Substitutions in a minibinder against an Oceanospirillales VRR-NUC domain-containing protein

Target sequence: MRDREGSEQAAFFNWLRVRHPAVFDMAYHVPNGGSRKGGQKEGARLKAQGVKAGVPDICIAIPRGGYFGLYIEFKATPPHNAVVSVTQKAWLEKLASQGYKSVLCKGFDALKAEVEAYLSLPVTRALRE

Starting binder, 88 residues: MSELNLSPETREAIARFHIAILQRQLAFFLAGDEPYEAPERTANAMIAHLRRLGFPEEYIERLKAVRREGRRAERRAERRARRSGGSR

The two are predicted to dock like this:
Amino acid sequence: MRDREGSEQAAFFNWLRVRHPAVFDMAYHVPNGGSRKGGQKEGARLKAQGVKAGVPDICIAIPRGGYFGLYIEFKATPPHNAVVSVTQKAWLEKLASQGYKSVLCKGFDALKAEVEAYLSLPVTRALRE
Amino acid sequence: MSELNLSPETREAIARFHIAILQRQLAFFLAGDEPYEAPERTANAMIAHLRRLGFPEEYIERLKAVRREGRRAERRAERRARRSGGSR
């Protein structure tokens, strides 16, 4: 019923494809919801066995500003009272400890702004020659 | 000074994390939640990402193995669709 988060996320990826097509090619959605279909029993069981809870929803796999990439937990536009779970906070912290920029974005406008700010950072250089 | 030093532990953690994400996408494909192209597109982006970060090829091969699993799954789904009513 309240699938506004999914709609805003789809709008984000469409915006990214139009405005930043090379970035779109390095961006991906991480599924975090449980299966609501229920018709694919083997797939649903595999998801339950192999899916890690609370992993951030969006990855931009482009290194900028000293980071390896950007991970974003996305919540629908306020005033929806989206709560960041303990598990989601732990994943954001774990990714930050591994060298990723990890952020929470509430709503489409915040998501666009975060991605554009991230892309404005200089390319992260590796130490290898 | 924007360069980062990658410890062996950090490389393995990053690799395991990305492999888990790709396997998660494949599980969603098998459940009918994602089109096959999403896992393959993601695998290609991850391979490019780890190569840019200077990861040894053994990590790339681990991602390619999951990509091959996804391709096999797609072929099975196509075969089933063909038998069920293949003009869809």

The site on this VRR-NUC domain-containing protein was rich in aromatic side chains. The binder's first helix lay against target Pro31, Tyr71, Trp91 and Tyr100, its second against target Phe24, Met26 and Tyr28, and its N-terminal stretch against target Phe68. All structures and binding effects here were computed, not measured. Each mutant was made from, and compared with, the incumbent, the best design up to that point.

1. Leu6Lys and Arg41Gln replaced a loop leucine resting on target Phe68 and a second-helix arginine that lay against target Phe24 and hydrogen-bonded to the backbone of Phe24 and Ala27. So edited, the binder was predicted to bind less strongly. No reliable pose emerged, and either lost hydrophobic contact or lost reach could have been responsible.

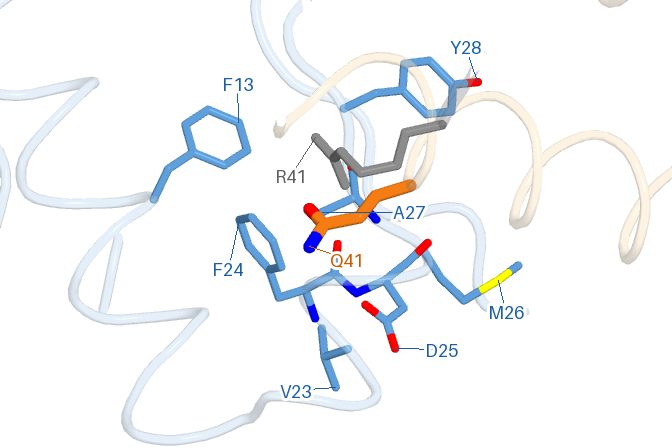
Binder Arg41Gln, with the old side chain gray, the new one orange, and target residues including Phe24 and Ala27 blue. Here and below, any dashes link polar atoms that lie close in one sampled model; the text counts only contacts that most of the models share.

2. Phe28Arg altered a first-helix ring that sat on target Pro31. The modelled grip was thereby loosened. The mutant could not be placed with confidence; a flat aromatic face probably suited the proline better than a flexible, charged chain.

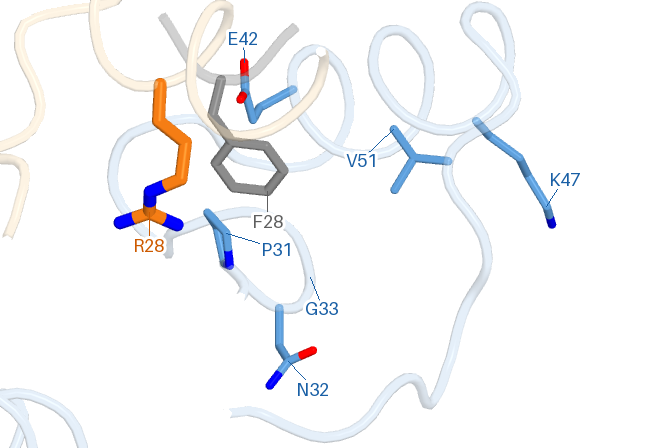
Binder Phe28Arg with target Pro31, Asn32 and Gly33.

3. Thr42Pro replaced a second-helix residue touching target Tyr28. What came of it was a decline in predicted binding. The pose was uncertain, but proline lacks the backbone NH a helix needs and may have distorted this one.

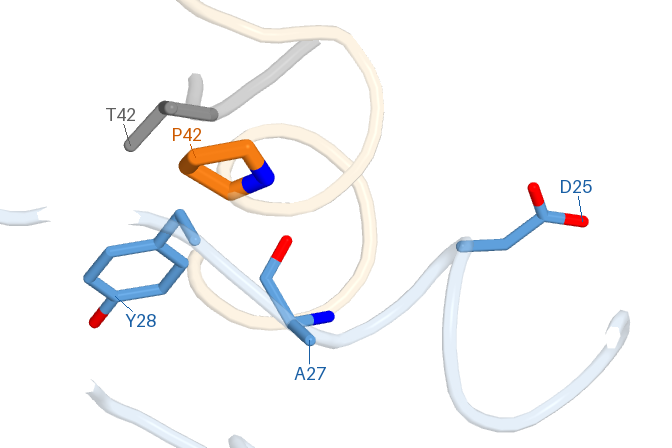
Binder Thr42Pro with target Asp25, Ala27 and Tyr28.

4. Phe28Arg and His49Gln changed the ring on target Pro31 and a second-helix histidine that contacted target Ala61 and Phe68, hydrogen-bonding to Tyr100 and the Ala61 backbone. The computed result was a regression from the incumbent, without a dependable pose. Phe28Arg had already hurt alone, so this said little about His49Gln.

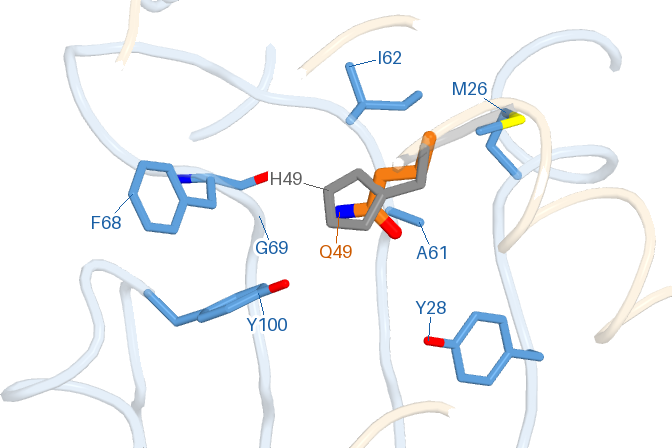
Binder His49Gln with target Ala61, Phe68 and Tyr100.

5. Ser2Ile and Phe28Tyr replaced a strand serine with no lasting target contact and the ring on target Pro31. This mutant was predicted to bind more strongly, and both substitutions were kept. Ile2 grazed target Arg125. The tyrosine retained target Pro31, reached Leu46 and hydrogen-bonded to the Gly33 backbone. Binder Leu4 also gained target Thr124, while binder Arg24 and His49 stopped packing against target Pro31 and Phe68, respectively. Adding a hydroxyl while preserving the ring plausibly helped, though neither substitution was tested alone.

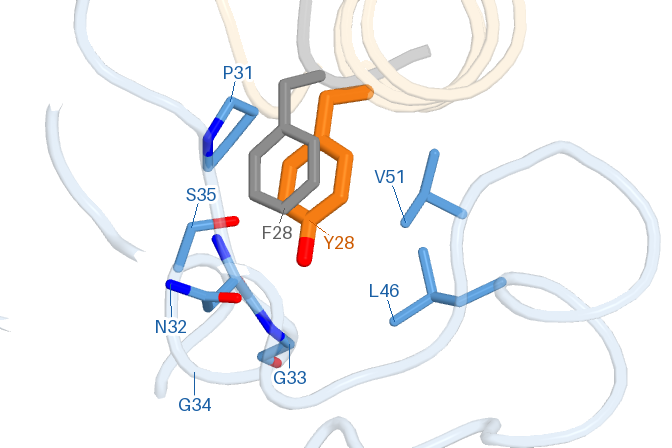
Binder Phe28Tyr with target Pro31, Gly33 and Leu46.

6. Gly54Leu altered a loop residue that only brushed target Ala126. The predicted grip was greatly loosened, and no trustworthy pose remained. So faint a contact did not explain the loss; perhaps the loop needed glycine's backbone freedom or had no room for leucine.

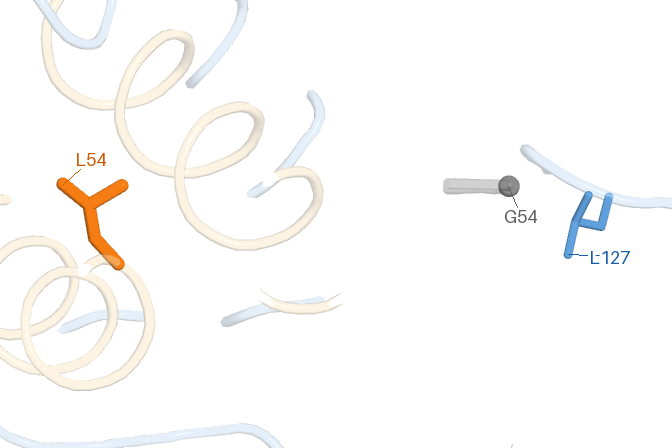
Binder Gly54Leu with target Leu127.

7. His18Asn replaced a first-helix histidine that lay against target Tyr100 and hydrogen-bonded to it and Tyr71. It brought an improvement in predicted binding and was carried forward. The asparagine only skimmed target Tyr28, Tyr71 and Tyr100. Binder His49 traded its hydrogen bond to target Tyr100 for one to the Phe68 backbone, while binder Ile21 and Leu53 lost target Val55 and Phe68, respectively. These contacts did not readily explain the gain, though the smaller residue may have eased crowding among the tyrosines.

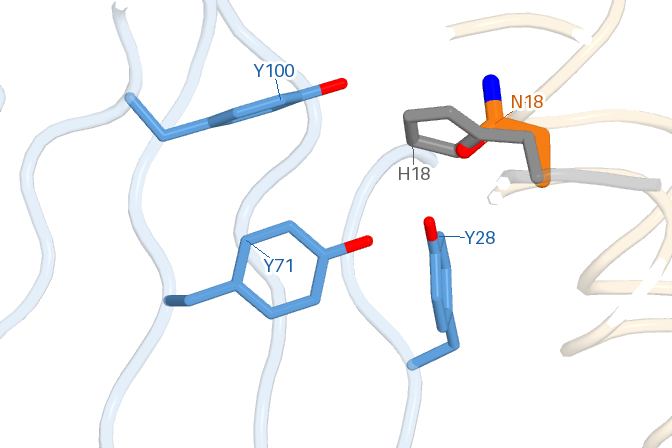
Binder His18Asn with target Tyr28, Tyr71 and Tyr100.

8. Leu4Tyr changed a strand residue nestled among target Gly66, Phe68 and Thr124, its backbone hydrogen-bonded to those of target Arg125 and Leu127. The prediction was a large regression from the incumbent. The placement was unresolved, but the bulkier ring probably did not fit and may have pried the backbones apart.

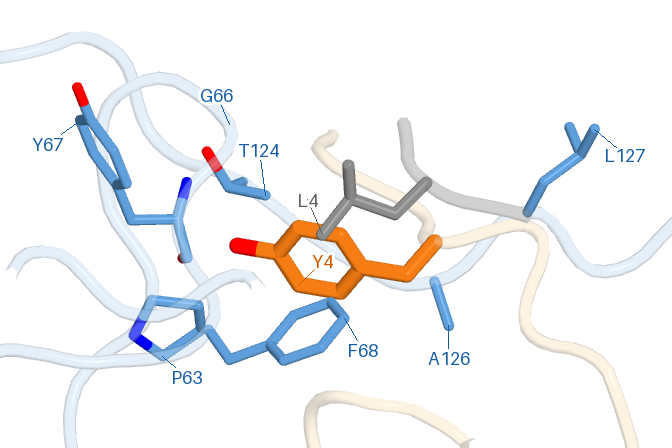
Binder Leu4Tyr with target Gly66, Phe68 and Thr124.

9. Arg24Gln replaced a first-helix arginine that leaned on target Pro31 and Val51 and hydrogen-bonded to their backbones. So edited, the binder was expected to bind far more strongly, and it became the incumbent. Glutamine kept the packing without those hydrogen bonds. Holding a positive charge against this largely nonpolar patch, near target Lys47, may have cost more than the bonds repaid.

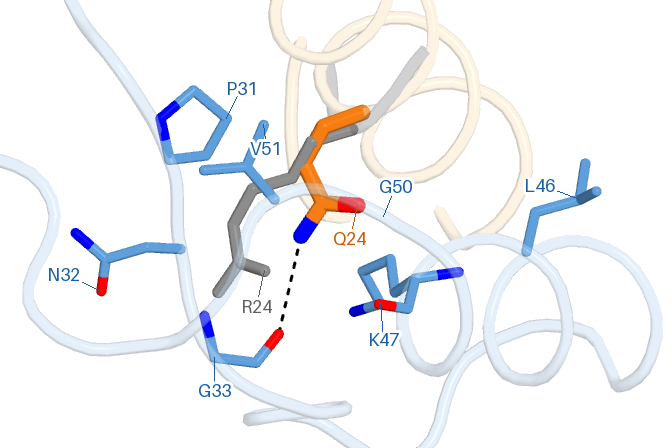
Binder Arg24Gln with target Pro31, Lys47 and Val51.

10. Ile14Lys and Glu34Gln altered a first-helix isoleucine on target Phe68 and a loop glutamate in glancing contact with target His29. The modelled grip was loosened sharply, leaving no credible pose. A charge against the aromatic ring seemed the likelier cause, but the substitutions were not separated.

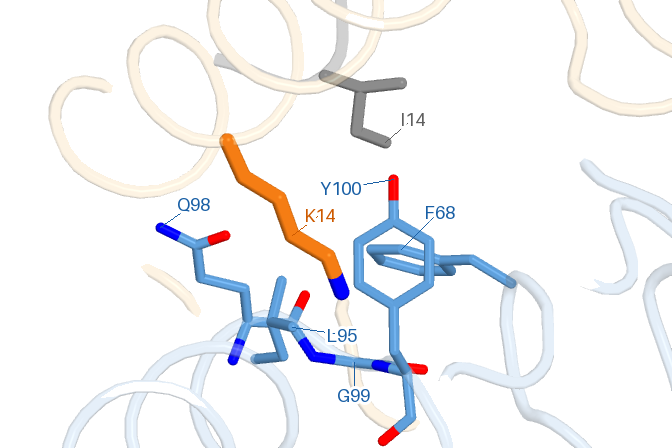
Binder Ile14Lys with target Phe68, Leu95 and Tyr100.

11. Glu34Met and His49Gln replaced that glutamate beside target His29 and the histidine, which now touched target Ala61 and hydrogen-bonded to the Phe68 backbone. What followed was an improvement in computed binding, and both were retained. Met34 settled on target Pro31, and Gln49 preserved the histidine's contacts. Binder Ile2 lost its packing with target Thr124, and binder Arg41 its bond to the target Ala27 backbone. Extra nonpolar cover for the proline was a reasonable explanation, although neither substitution could be credited alone.

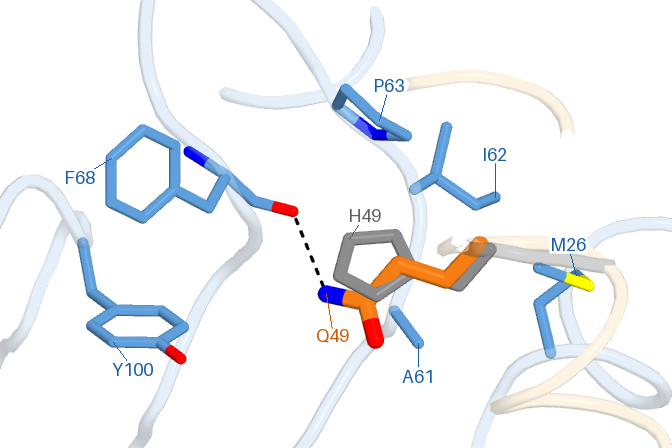
Binder His49Gln with target Ala61, Pro63 and Phe68.

12. Glu3Asp and Gln24Glu changed a strand residue that grazed target Arg125 and Leu127 and the glutamine now resting on target Gly50 and Val51. The result was a steep predicted regression, with no settled pose. Glutamate nearly matches glutamine in shape, so position 24 may have disfavored either charge, though Glu3Asp could also have weakened the strand.

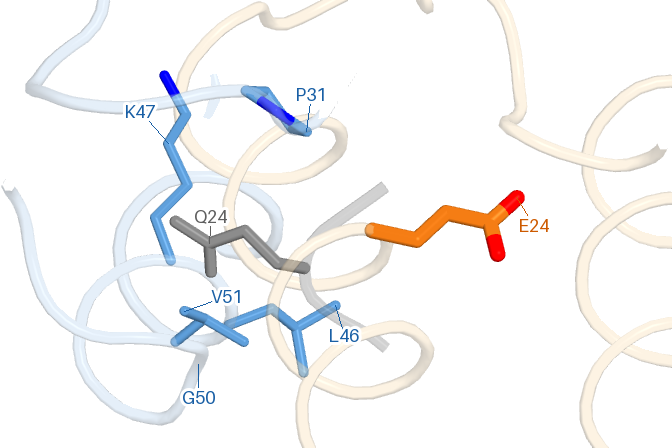
Binder Gln24Glu with target Pro31, Gly50 and Val51.

13. Tyr28Arg removed the binder tyrosine that covered target Pro31 and hydrogen-bonded to the backbone of Asn32 and Gly33. The mutant was predicted to bind far less strongly and could not be reliably positioned. As with Phe28Arg, arginine apparently could not stand in for a ring on the proline.

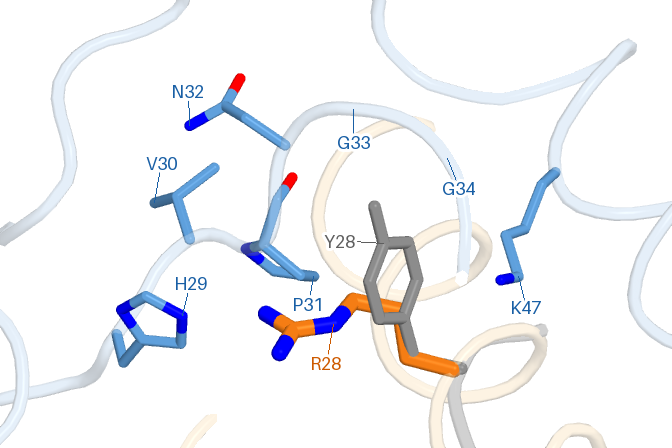
Binder Tyr28Arg with target Pro31, Asn32 and Gly33.

14. Gly32Lys and Ala45Gly altered a loop glycine that just reached target Gln40 and a second-helix alanine tucked against target Met26 and Tyr28. The computed grip was thereby much loosened, and the pose was left in doubt. Losing the methyl group could have cost packing and helix stability, or lysine could have strained the loop.

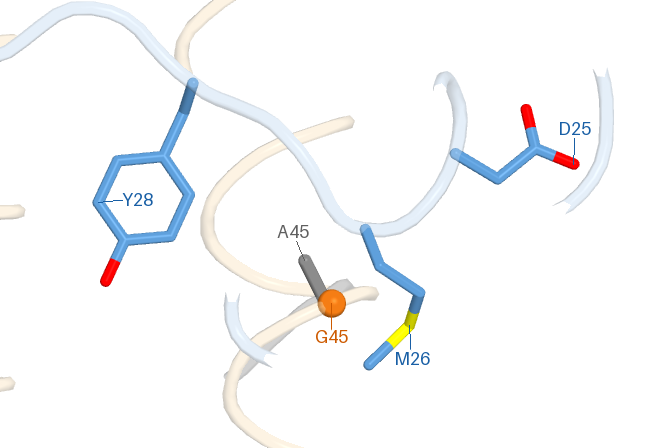
Binder Ala45Gly with target Met26 and Tyr28.

15. Leu4Gln replaced the strand leucine, now against target Gly66, Phe68, Thr124 and Ala126 and still backbone-paired with Arg125 and Leu127. It gave a large decline in predicted binding and no convincing pose. Together with Leu4Tyr, this suggested that the position needed both moderate size and nonpolar character.

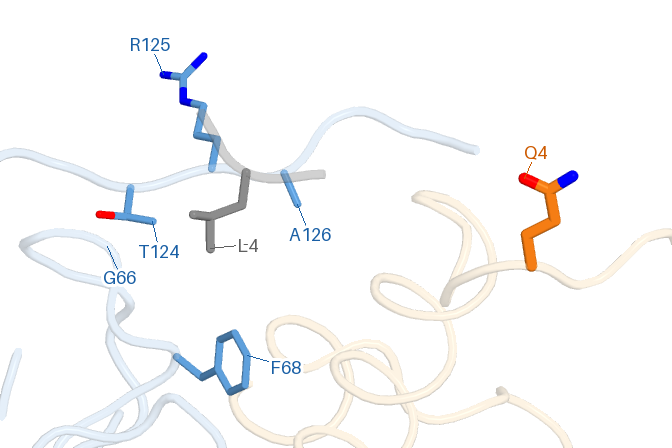
Binder Leu4Gln with target Phe68, Thr124 and Ala126.

16. Ala45Val enlarged the alanine lying against target Met26 and Tyr28. The modelled result was a large regression from the incumbent. Valine touched the same residues, but binder Ile21 exchanged target Tyr71 for Val55, and binder Gln24 gained hydrogen bonds to the target backbone at Pro31 and Lys52. The branched side chain may have shifted the helices at a cost those bonds did not offset.

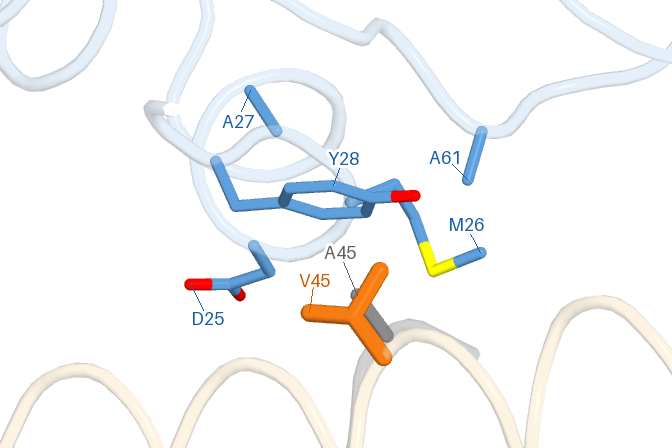
Binder Ala45Val with target Met26, Tyr28 and Ala61.

The best design was mutant 11, carrying Ser2Ile, His18Asn, Arg24Gln, Phe28Tyr, Glu34Met and His49Gln. It was predicted to bind far better than the start, with a confidently modelled interface.

Final sequence: MIELNLSPETREAIARFNIAILQQQLAYFLAGDMPYEAPERTANAMIAQLRRLGFPEEYIERLKAVRREGRRAERRAERRARRSGGSR

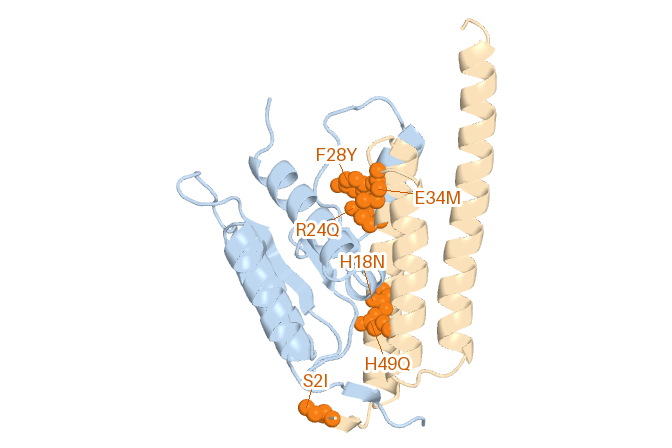
The final complex, with the target pale blue, the binder pale orange and side chains differing from the start as orange spheres.

Around target Pro31 and Val51, the predictions favored an aromatic ring at binder position 28 and neutral glutamine at 24. Beside the target's tyrosines they preferred asparagine to histidine at 18. At both 18 and 24, the favored residue gave up hydrogen bonds. Binder Ile2, Tyr28, Met34 and Gln49 were supported only as parts of paired substitutions.

Elsewhere, the predictions favored leucine at binder position 4, on a strand paired with the target's C-terminal backbone, and alanine at 45 against target Met26 and Tyr28. Hydrophobic binder Leu6 and Ile14 covered target Phe68, while binder Phe17 and Ile21, never varied, packed around target Tyr71. The substitutions to avoid, by these predictions, were tyrosine or glutamine at 4, arginine at 24 or 28, proline at 42, valine at 45 and leucine at 54. Less certainly, they included lysine at 6 or 14, glutamate at 24 and glycine at 45.